Researcher: The target is a histidine phosphatase family protein from Actinomycetes.

Target sequence: MRLVLLRHGETDLNTRNRFQSQADTPLNAEGRRQARAAAERLTPGRWAAVHASPLVRAVETARPAAERLGLPLSTLDGLRERHLGTVDGLDRTRYAAEDPEAMRRLLTDPDYGPPGGETGAQAHRRFLAALRGLVAADHDGPVLVVTHGGVLNLLRGGLPGGAHGAMVGNCRAVGLDAVLSPDGELQIEGWRWDVAPHECEDGPVAASSPTPNERTPA

Starting minibinder: MILEKDNFKVEAKDGKIYVKLGDDFEEEFDADPELAENILSVFLDFSPTEEDIKAAKKFIKAVKGEN

Here is the predicted structure of the unmutated complex.
Amino acid sequence: MRLVLLRHGETDLNTRNRFQSQADTPLNAEGRRQARAAAERLTPGRWAAVHASPLVRAVETARPAAERLGLPLSTLDGLRERHLGTVDGLDRTRYAAEDPEAMRRLLTDPDYGPPGGETGAQAHRRFLAALRGLVAADHDGPVLVVTHGGVLNLLRGGLPGGAHGAMVGNCRAVGLDAVLSPDGELQIEGWRWDVAPHECEDGPVAASSPTPNERTPA
Amino acid sequence: MILEKDNFKVEAKDGKIYVKLGDDFEEEFDADPELAENILSVFLDFSPTEEDIKAAKKFIKAVKGEN
Repeated sequence: MRLVLLRHGETDLNTRNRFQSQADTPLNAEGRRQARAAAERLTPGRWAAVHASPLVRAVETARPAAERLGLPLSTLDGLRERHLGTVDGLDRTRYAAEDPEAMRRLLTDPDYGPPGGETGAQAHRRFLAALRGLVAADHDGPVLVVTHGGVLNLLRGGLPGGAHGAMVGNCRAVGLDAVLSPDGELQIEGWRWDVAPHECEDGPVAASSPTPNERTPA
Repeated sequence: MILEKDNFKVEAKDGKIYVKLGDDFEEEFDADPELAENILSVFLDFSPTEEDIKAAKKFIKAVKGEN
């Protein structure tokens, strides 16, 4: 099954160098423009479903696409951004200056969670569980899934051939060809990183592998 | 290799990654492509330009030892 994981459009927190977690910030004017532009490129009749994180920025991003496609928009809690607890909304520069060890752990330790938040490992596991649920629904065609940069970023290490991109831009997507293994685990057979969502409508998402000149990480 | 944006700077040099954010956060890490990607995603998590994305990809290739 094809999952097309779309990062929500721009918010004011995206432009202000702040952590953005589960605080319910809406799209800004540019984010709304991005969502409409991405939706206009989608082909009605090619998509099976539209799902979103329940956070308003994801719902607002998904809505123009659901309307364009004539599909209901449904939400799934497992698609939420990584919960950052007390760090949510803080200025990144100030946070790093005031607690450099906590910032270092956020960057390096998948088992570190800010007070009241999730570890990277916890957020990754619940996000994969949400994706397993979507694959288990056995949709006939690509499924649009509107979610967040943080949980998409956590996928990189688990992709076939390792991590290949720095980030997914606002209203940019990760395309996955995924199946369930016999024991019900999510198995990713191919992927594309940081593409427009309409680019995933046709043909297989090629399995990503190192290029002939790519080296093993040192 | 150096990538700068606003008050953020990251440099890959001699098997290390050096990170600066503003005046008061400076850290050094052993070079690792997954860490480099995480650093870039945390500190460039705003409307990146096409040039920011290209520079980020080039920085990751430098950390991997690619040309």

Modeller: All the structures and binding effects we discuss are computed predictions, not measurements.

Researcher: What does E34D/F43M do in the binder's first helix?

Modeller: It ranks better than the starting design and becomes the parent sequence. Binder Phe43 lies against target Met103 and Leu107, whereas Met43 hydrogen-bonds through its backbone to target Arg92, and binder Phe25 now reaches Leu107. Position 34 has little contact either way. Flexible methionine may let the helix settle differently, but neither swap is tested alone.

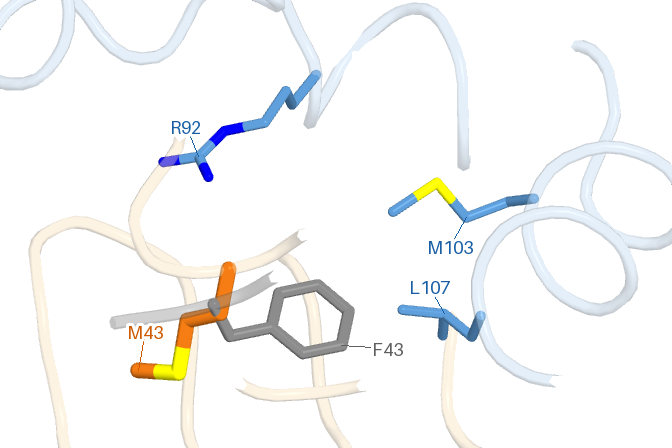
F43M near target Arg92, Met103 and Leu107, with the old side chain gray, the new one orange and target residues blue. In every panel, a dashed line is a polar contact in that particular model; the text goes by what most predictions agree on, which may be fewer bonds.

Researcher: And D24W/F29Q, in a loop and the fourth strand?

Modeller: That design ranks far worse, and the model cannot place it reliably. In the parent sequence, Asp24 touches target Ala97 and Phe29 rests against target Thr108. Tryptophan's bulk or the loss of the phenyl ring could be responsible.

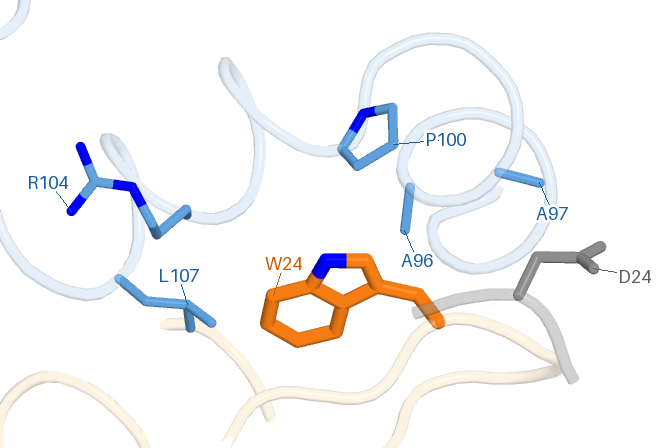
D24W laid onto the earlier pose, near target Ala96, Ala97 and Pro100.

Researcher: What about F29R, with E50L in the second helix?

Modeller: Predicted affinity falls sharply. Binder Arg29 keeps contact with target Thr108 and adds a hydrogen bond to it, but brings a positive charge close to target Arg104. Repulsion is a plausible cause, since neither residue at binder position 50 engages the target consistently.

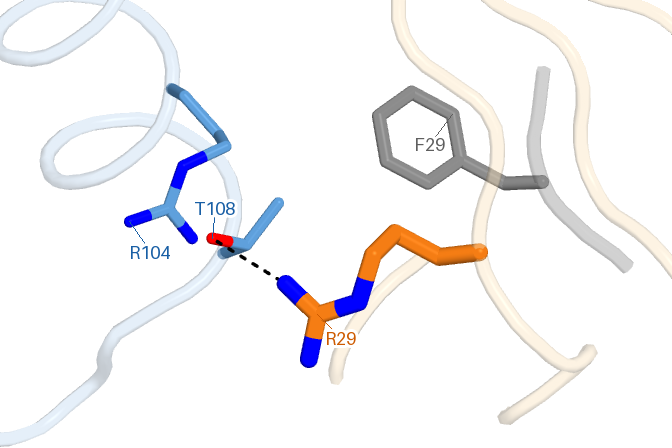
F29R beside target Arg104 and Thr108.

Researcher: How do the loop swaps D6S/F46N fare?

Modeller: The ranking is about level, so the parent sequence stays. Binder Phe46 only grazes target Arg7 and Gln20, while Asn46 meets target Asn14 and hydrogen-bonds to the Thr15 backbone. Binder Met43 loses its bond to Arg92, however, so gains and losses may cancel. Position 6 stays out of regular contact.

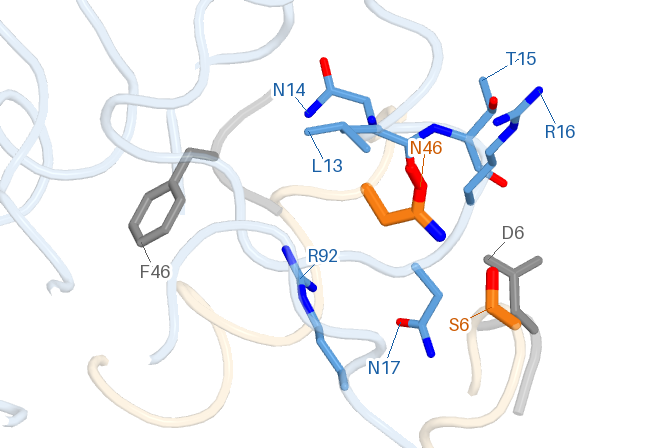
F46N and D6S near target Asn14, Thr15 and Arg92, with the old binder laid onto the new pose.

Researcher: What happens with I39P/K57I, one in each helix?

Modeller: It is far less likely to bind, by the model, which finds no convincing arrangement. The swaps remove binder Ile39, which sits against target Leu107, and binder Lys57, which forms a salt bridge with target Asp194. Proline also lacks the backbone NH that helices rely on, so it may distort the fold.

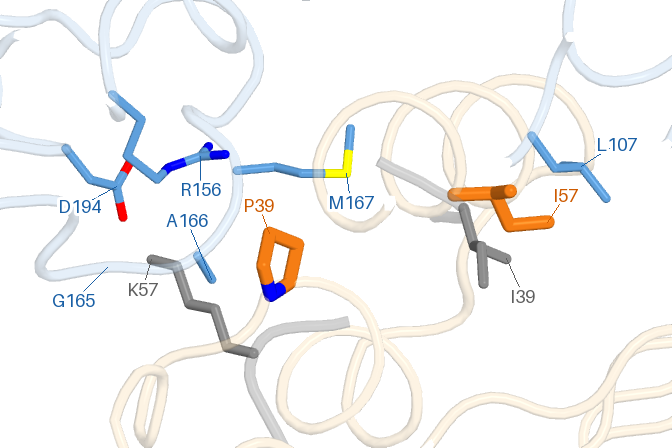
I39P and K57I laid onto the earlier pose, near target Leu107 and Asp194.

Researcher: And L21A/G22N, at the end of the third strand?

Modeller: It underperforms the parent sequence in silico. Binder Leu21 spans target Arg92, Thr93 and Ala96, while alanine only brushes the last two. Binder Asn22 makes closer contact with Thr93 than glycine does, but binder Asn7 loses its hydrogen bond there. Alanine is probably too short to cover this surface.

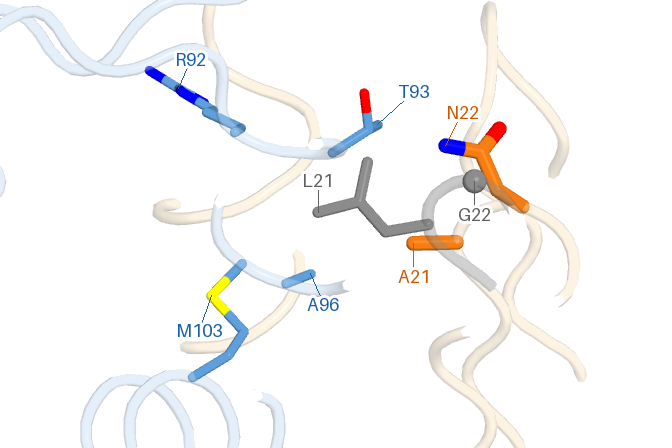
L21A and G22N beside target Arg92, Thr93 and Ala96.

Researcher: What does L44H/D45Y do where the first helix ends?

Modeller: It ranks far worse, despite new contacts. Binder Leu44 touches target Met167, and histidine extends that to Gly149, Gly150 and Asn153. Where binder Asp45 has only glancing contacts, tyrosine reaches target Glu81, Arg82 and Leu84 and forms a backbone bond with Gln20. Meanwhile, binder Val42 and Met43 lose their backbone bonds to target Arg92, suggesting that accommodating the rings unseats the helix.

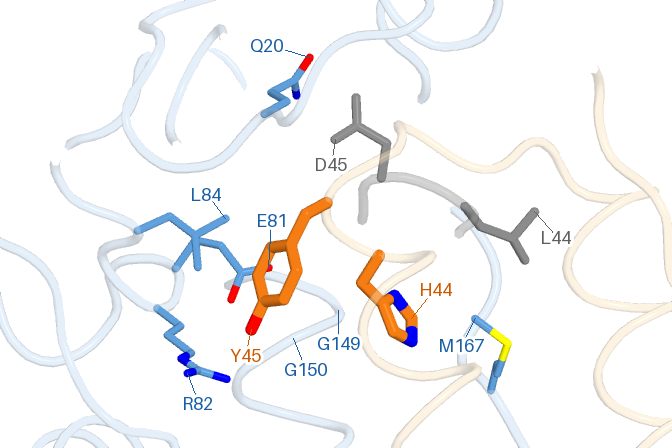
D45Y and L44H among target Gln20, Glu81, Arg82, Leu84, Gly149, Gly150 and Met167.

Researcher: How about N7E/E50D?

Modeller: Predicted affinity rises, and this becomes the parent sequence. Binder Asn7 hydrogen-bonds to target Thr93, whereas Glu7 simply rests against it, and position 50 remains unengaged. Elsewhere, binder Glu27 regains a salt bridge with target Arg104, and Met43 settles against target Met103 and Leu107. The benefit may be indirect, as the swapped residues' own contacts don't explain it.

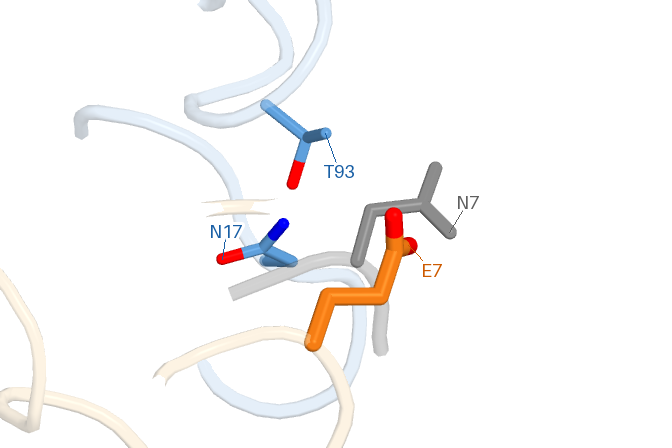
N7E near target Asn17 and Thr93.

Researcher: And S41N/S47D, in the first helix and the loop after it?

Modeller: This design outperforms the parent sequence in silico and replaces it. Binder Ser47 hardly reaches the target, but Asp47 forms a salt bridge with target Arg7, hydrogen-bonds to His8 and Thr11, touches Leu13 and bonds through its backbone to Asn14. Binder Lys5 and Asp6 also gain bonds to target Asn14 and Asn17. Asn41 is looser against target Asn153 than serine is. A carboxylate suits this basic, polar pocket, so Asp47 is the likelier contributor, though it is not isolated.

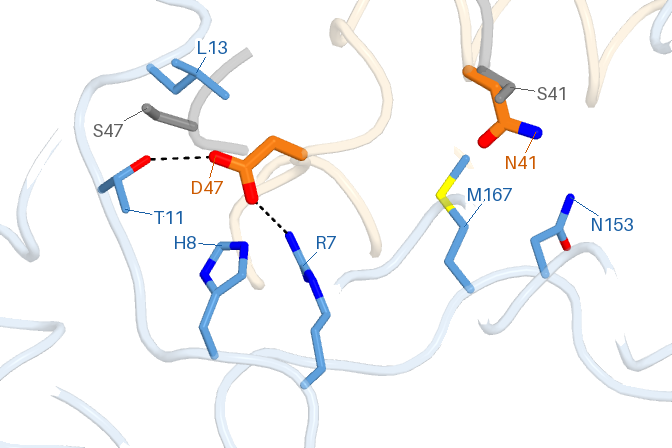
S47D and S41N near target Arg7, His8, Thr11 and Asn153, with the old binder laid onto the new pose.

Researcher: What comes of D24G/I53V?

Modeller: It ranks worse. Binder position 24 only skims the target either way, and Val53 touches target Met167 as isoleucine does. Binder Phe8 loses contact with target Leu107, and Leu21 with Met103. A floppier loop or the smaller valine might loosen the fit, but the contacts don't single out either.

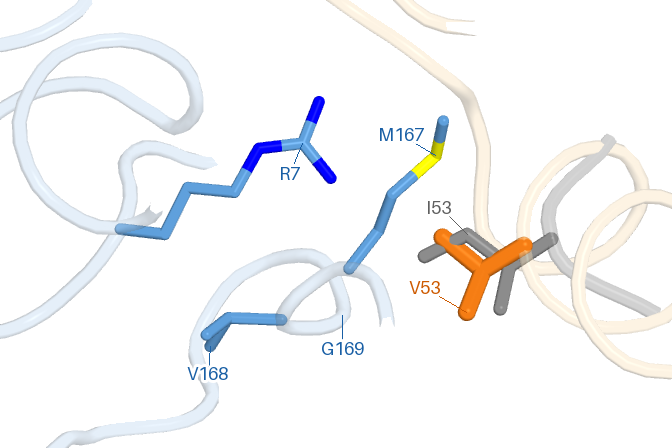
I53V near target Arg7, Met167, Val168 and Gly169.

Researcher: And F29I/P48M?

Modeller: Binding becomes less likely, by the model. Binder Phe29 covers target Arg104 and Thr108, while isoleucine reaches only Thr108. Binder Met48 keeps proline's contact with target Met167, but gives up its contact and backbone bond with Arg7 for a backbone bond to Asn170. I infer that the broad ring and the rigid proline suit these spots better.

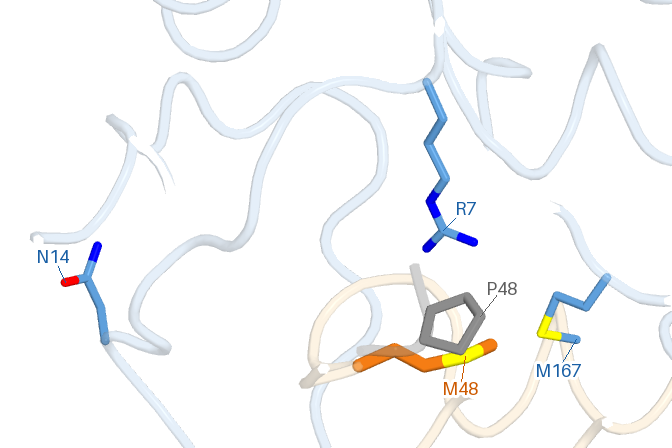
P48M near target Arg7, Asn14 and Met167.

Researcher: What about D45N/D52E?

Modeller: Predicted affinity is essentially unchanged, and the swaps are not kept. Binder Asn45 preserves aspartate's contacts with target Phe19 and Gln20, adding hydrogen bonds to Asn14 and the Arg18 backbone. But lengthening binder Asp52 to glutamate loses its bond to Asn14, and binder Lys5 loses one too. This looks like an even trade.

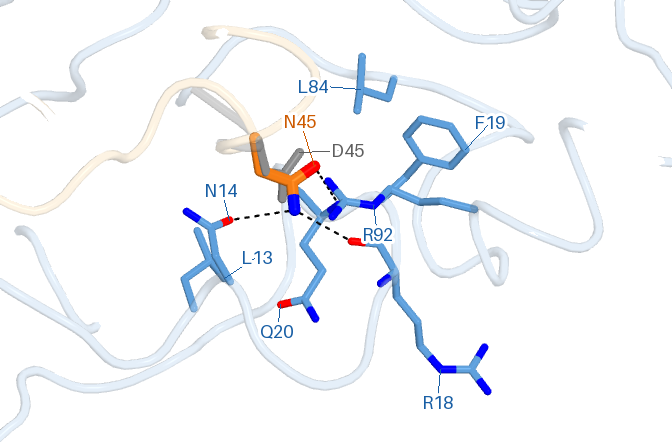
D45N among target Asn14, Arg18, Phe19 and Gln20.

Researcher: How does L21I/E37M compare?

Modeller: It ranks about the same, leaving the parent sequence in place. Binder Ile21 loses target Arg92 but still covers Thr93, Ala96 and Met103, so a similarly sized hydrophobic residue seems to serve. Binder Met37 exchanges glutamate's salt bridge with target Arg156 for contact with Met167, suggesting that the bridge is replaceable.

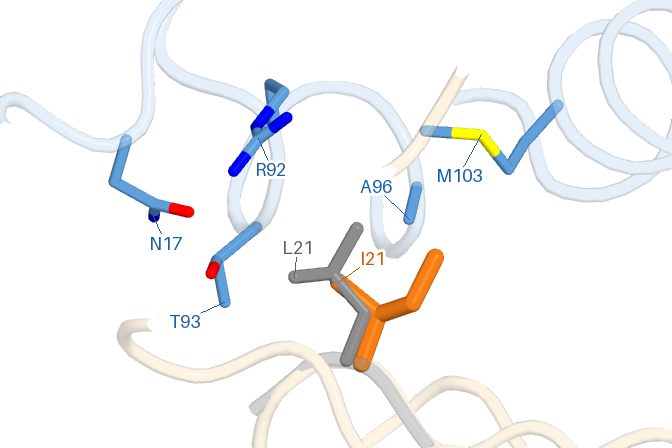
L21I beside target Arg92, Thr93, Ala96 and Met103.

Researcher: And D50E/I53L in the second helix?

Modeller: Predicted affinity drops steeply. In the parent sequence, Asp50 now hydrogen-bonds to the backbone of target Asn170, and the longer glutamate loses that bond. Binder Leu53 still meets target Met167, but binder Ala56 no longer does. Both swaps preserve chemistry, so length and branching probably matter here.

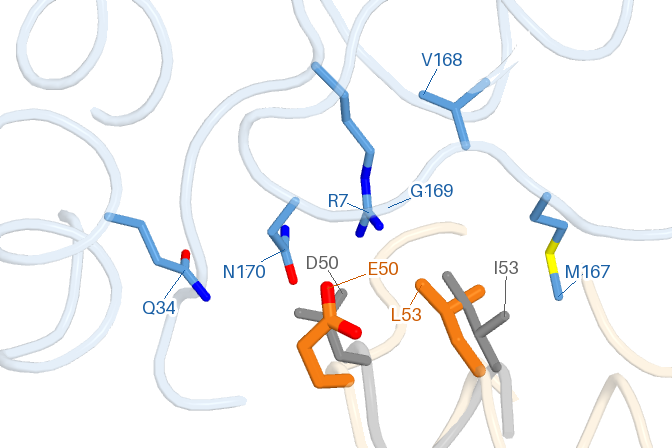
I53L and D50E near target Gln34, Met167 and Asn170.

Researcher: What does E7I/L44I give?

Modeller: It underperforms by a wide margin in silico. Binder Glu7 has a hydrogen bond to target Thr93 in the parent sequence; isoleucine touches Thr93 and Asn17 but cannot supply that bond. Binder Ile44 meets target Met167 but loses leucine's backbone bond to Asn14. Binder Lys5 and Asp6 also lose their bonds to Asn14 and Asn17, so this polar network may be disrupted.

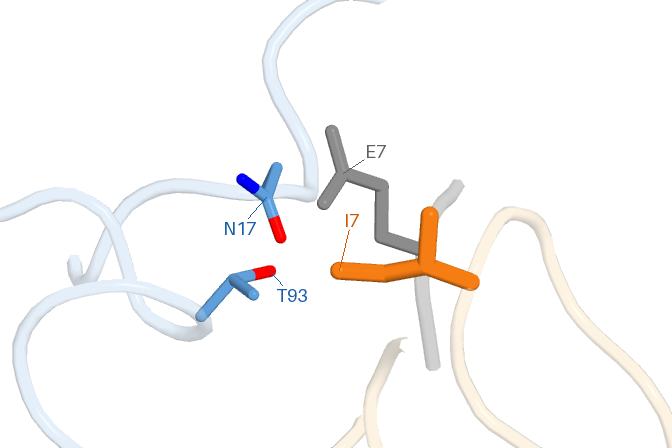
E7I beside target Asn17 and Thr93.

Researcher: How about I39K/I53F?

Modeller: It ranks far worse, with no dependable docked structure. In the parent sequence, these isoleucines lie against target Leu107 and Met167, respectively. Lysine would bring a charge to a hydrophobic contact, and phenylalanine may be too large for its space.

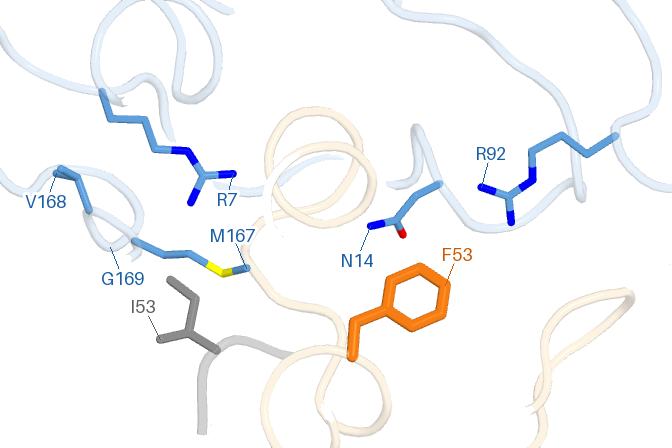
I53F laid onto the earlier pose, near target Arg7, Met167 and Val168.

Researcher: And the strand swaps L21S/E28L?

Modeller: The design is much less likely to bind, by the model, and its placement is uncertain. Binder Glu28 has no lasting target contact, whereas Leu21 covers target Arg92, Thr93, Ala96 and Met103. Small, polar serine is the likelier problem, consistent with the alanine and isoleucine designs.

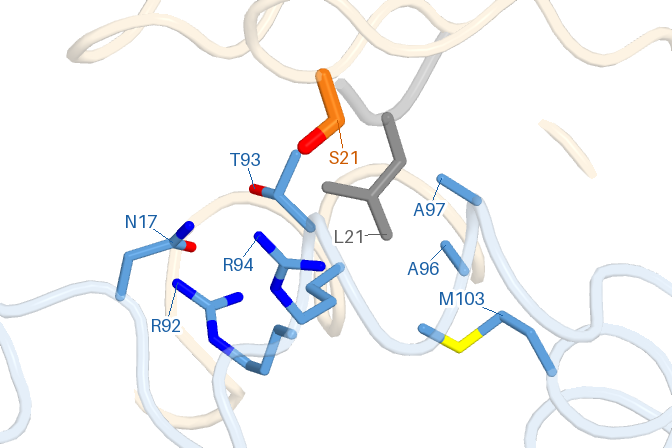
L21S near target Arg92, Thr93, Ala96 and Met103.

Researcher: What happens with N38I/M43F?

Modeller: Predicted affinity falls a long way. Binder Asn38 hydrogen-bonds to the backbone of target Leu106 and Leu107, while isoleucine can only lean against Leu107. Binder Phe43 contacts target Met103 and Leu107 but loses methionine's backbone bond to Arg92, and the binder shifts position. The added hydrophobic contact apparently cannot replace those polar anchors.

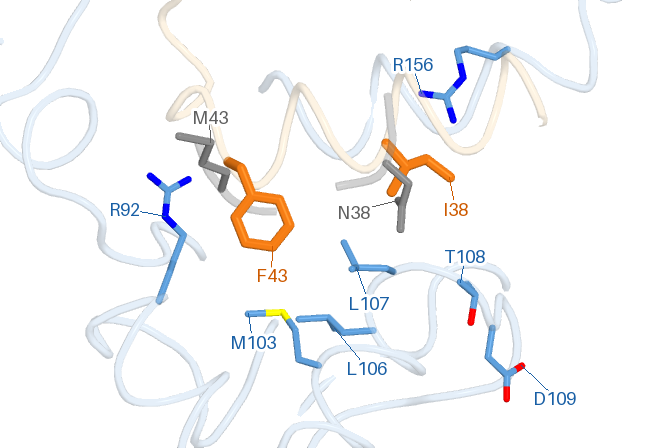
N38I and M43F near target Arg92, Met103, Leu106 and Leu107.

Researcher: Which design is best overall?

Modeller: The one carrying N7E/E34D/S41N/F43M/S47D/E50D. It ranks far better than the start, and its interface is predicted with confidence.

Final sequence: MILEKDEFKVEAKDGKIYVKLGDDFEEEFDADPDLAENILNVMLDFDPTDEDIKAAKKFIKAVKGEN

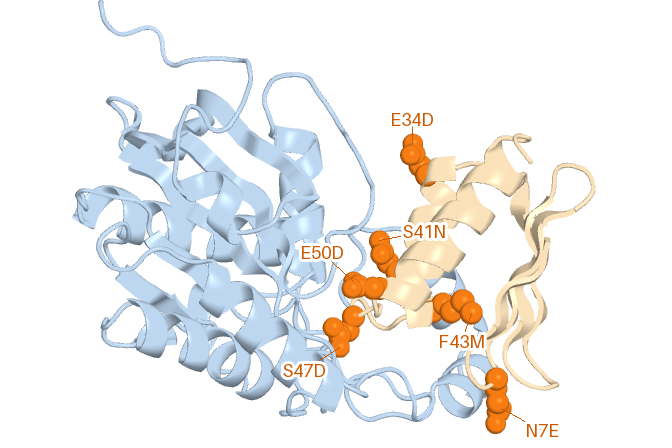
The final complex, with the target pale blue, the binder pale orange and side chains that differ from the start as orange spheres.

Researcher: What does this target want from a binder?

Modeller: The swaps come in pairs, so individual preferences are inferences. The predictions favor hydrophobic cover along the target helices from Arg92 to Thr108: leucine or isoleucine at binder position 21, phenylalanine at 8, 25 and 29, and isoleucine at 39. Target Met167 seems best matched by binder Ile53 and Pro48.

They also favor well-placed polar anchors: binder Asp47 in the pocket of target Arg7, His8 and Thr11, Asp50 at Asn170, Asn38 at the Leu106 and Leu107 backbone, and Glu7 at Thr93. Binder Met43 and Leu44 hold backbone bonds to target Arg92 and Asn14, while binder positions 37 and 45 tolerate methionine and asparagine, respectively.

The predictions argue against a positive charge beside target Arg104, small residues at binder position 21, proline or lysine at 39, rings at 44 and 45 together, and hydrophobic replacements for the polar anchors. New contacts appear to be worth little when they displace the hydrogen bonds that position the binder.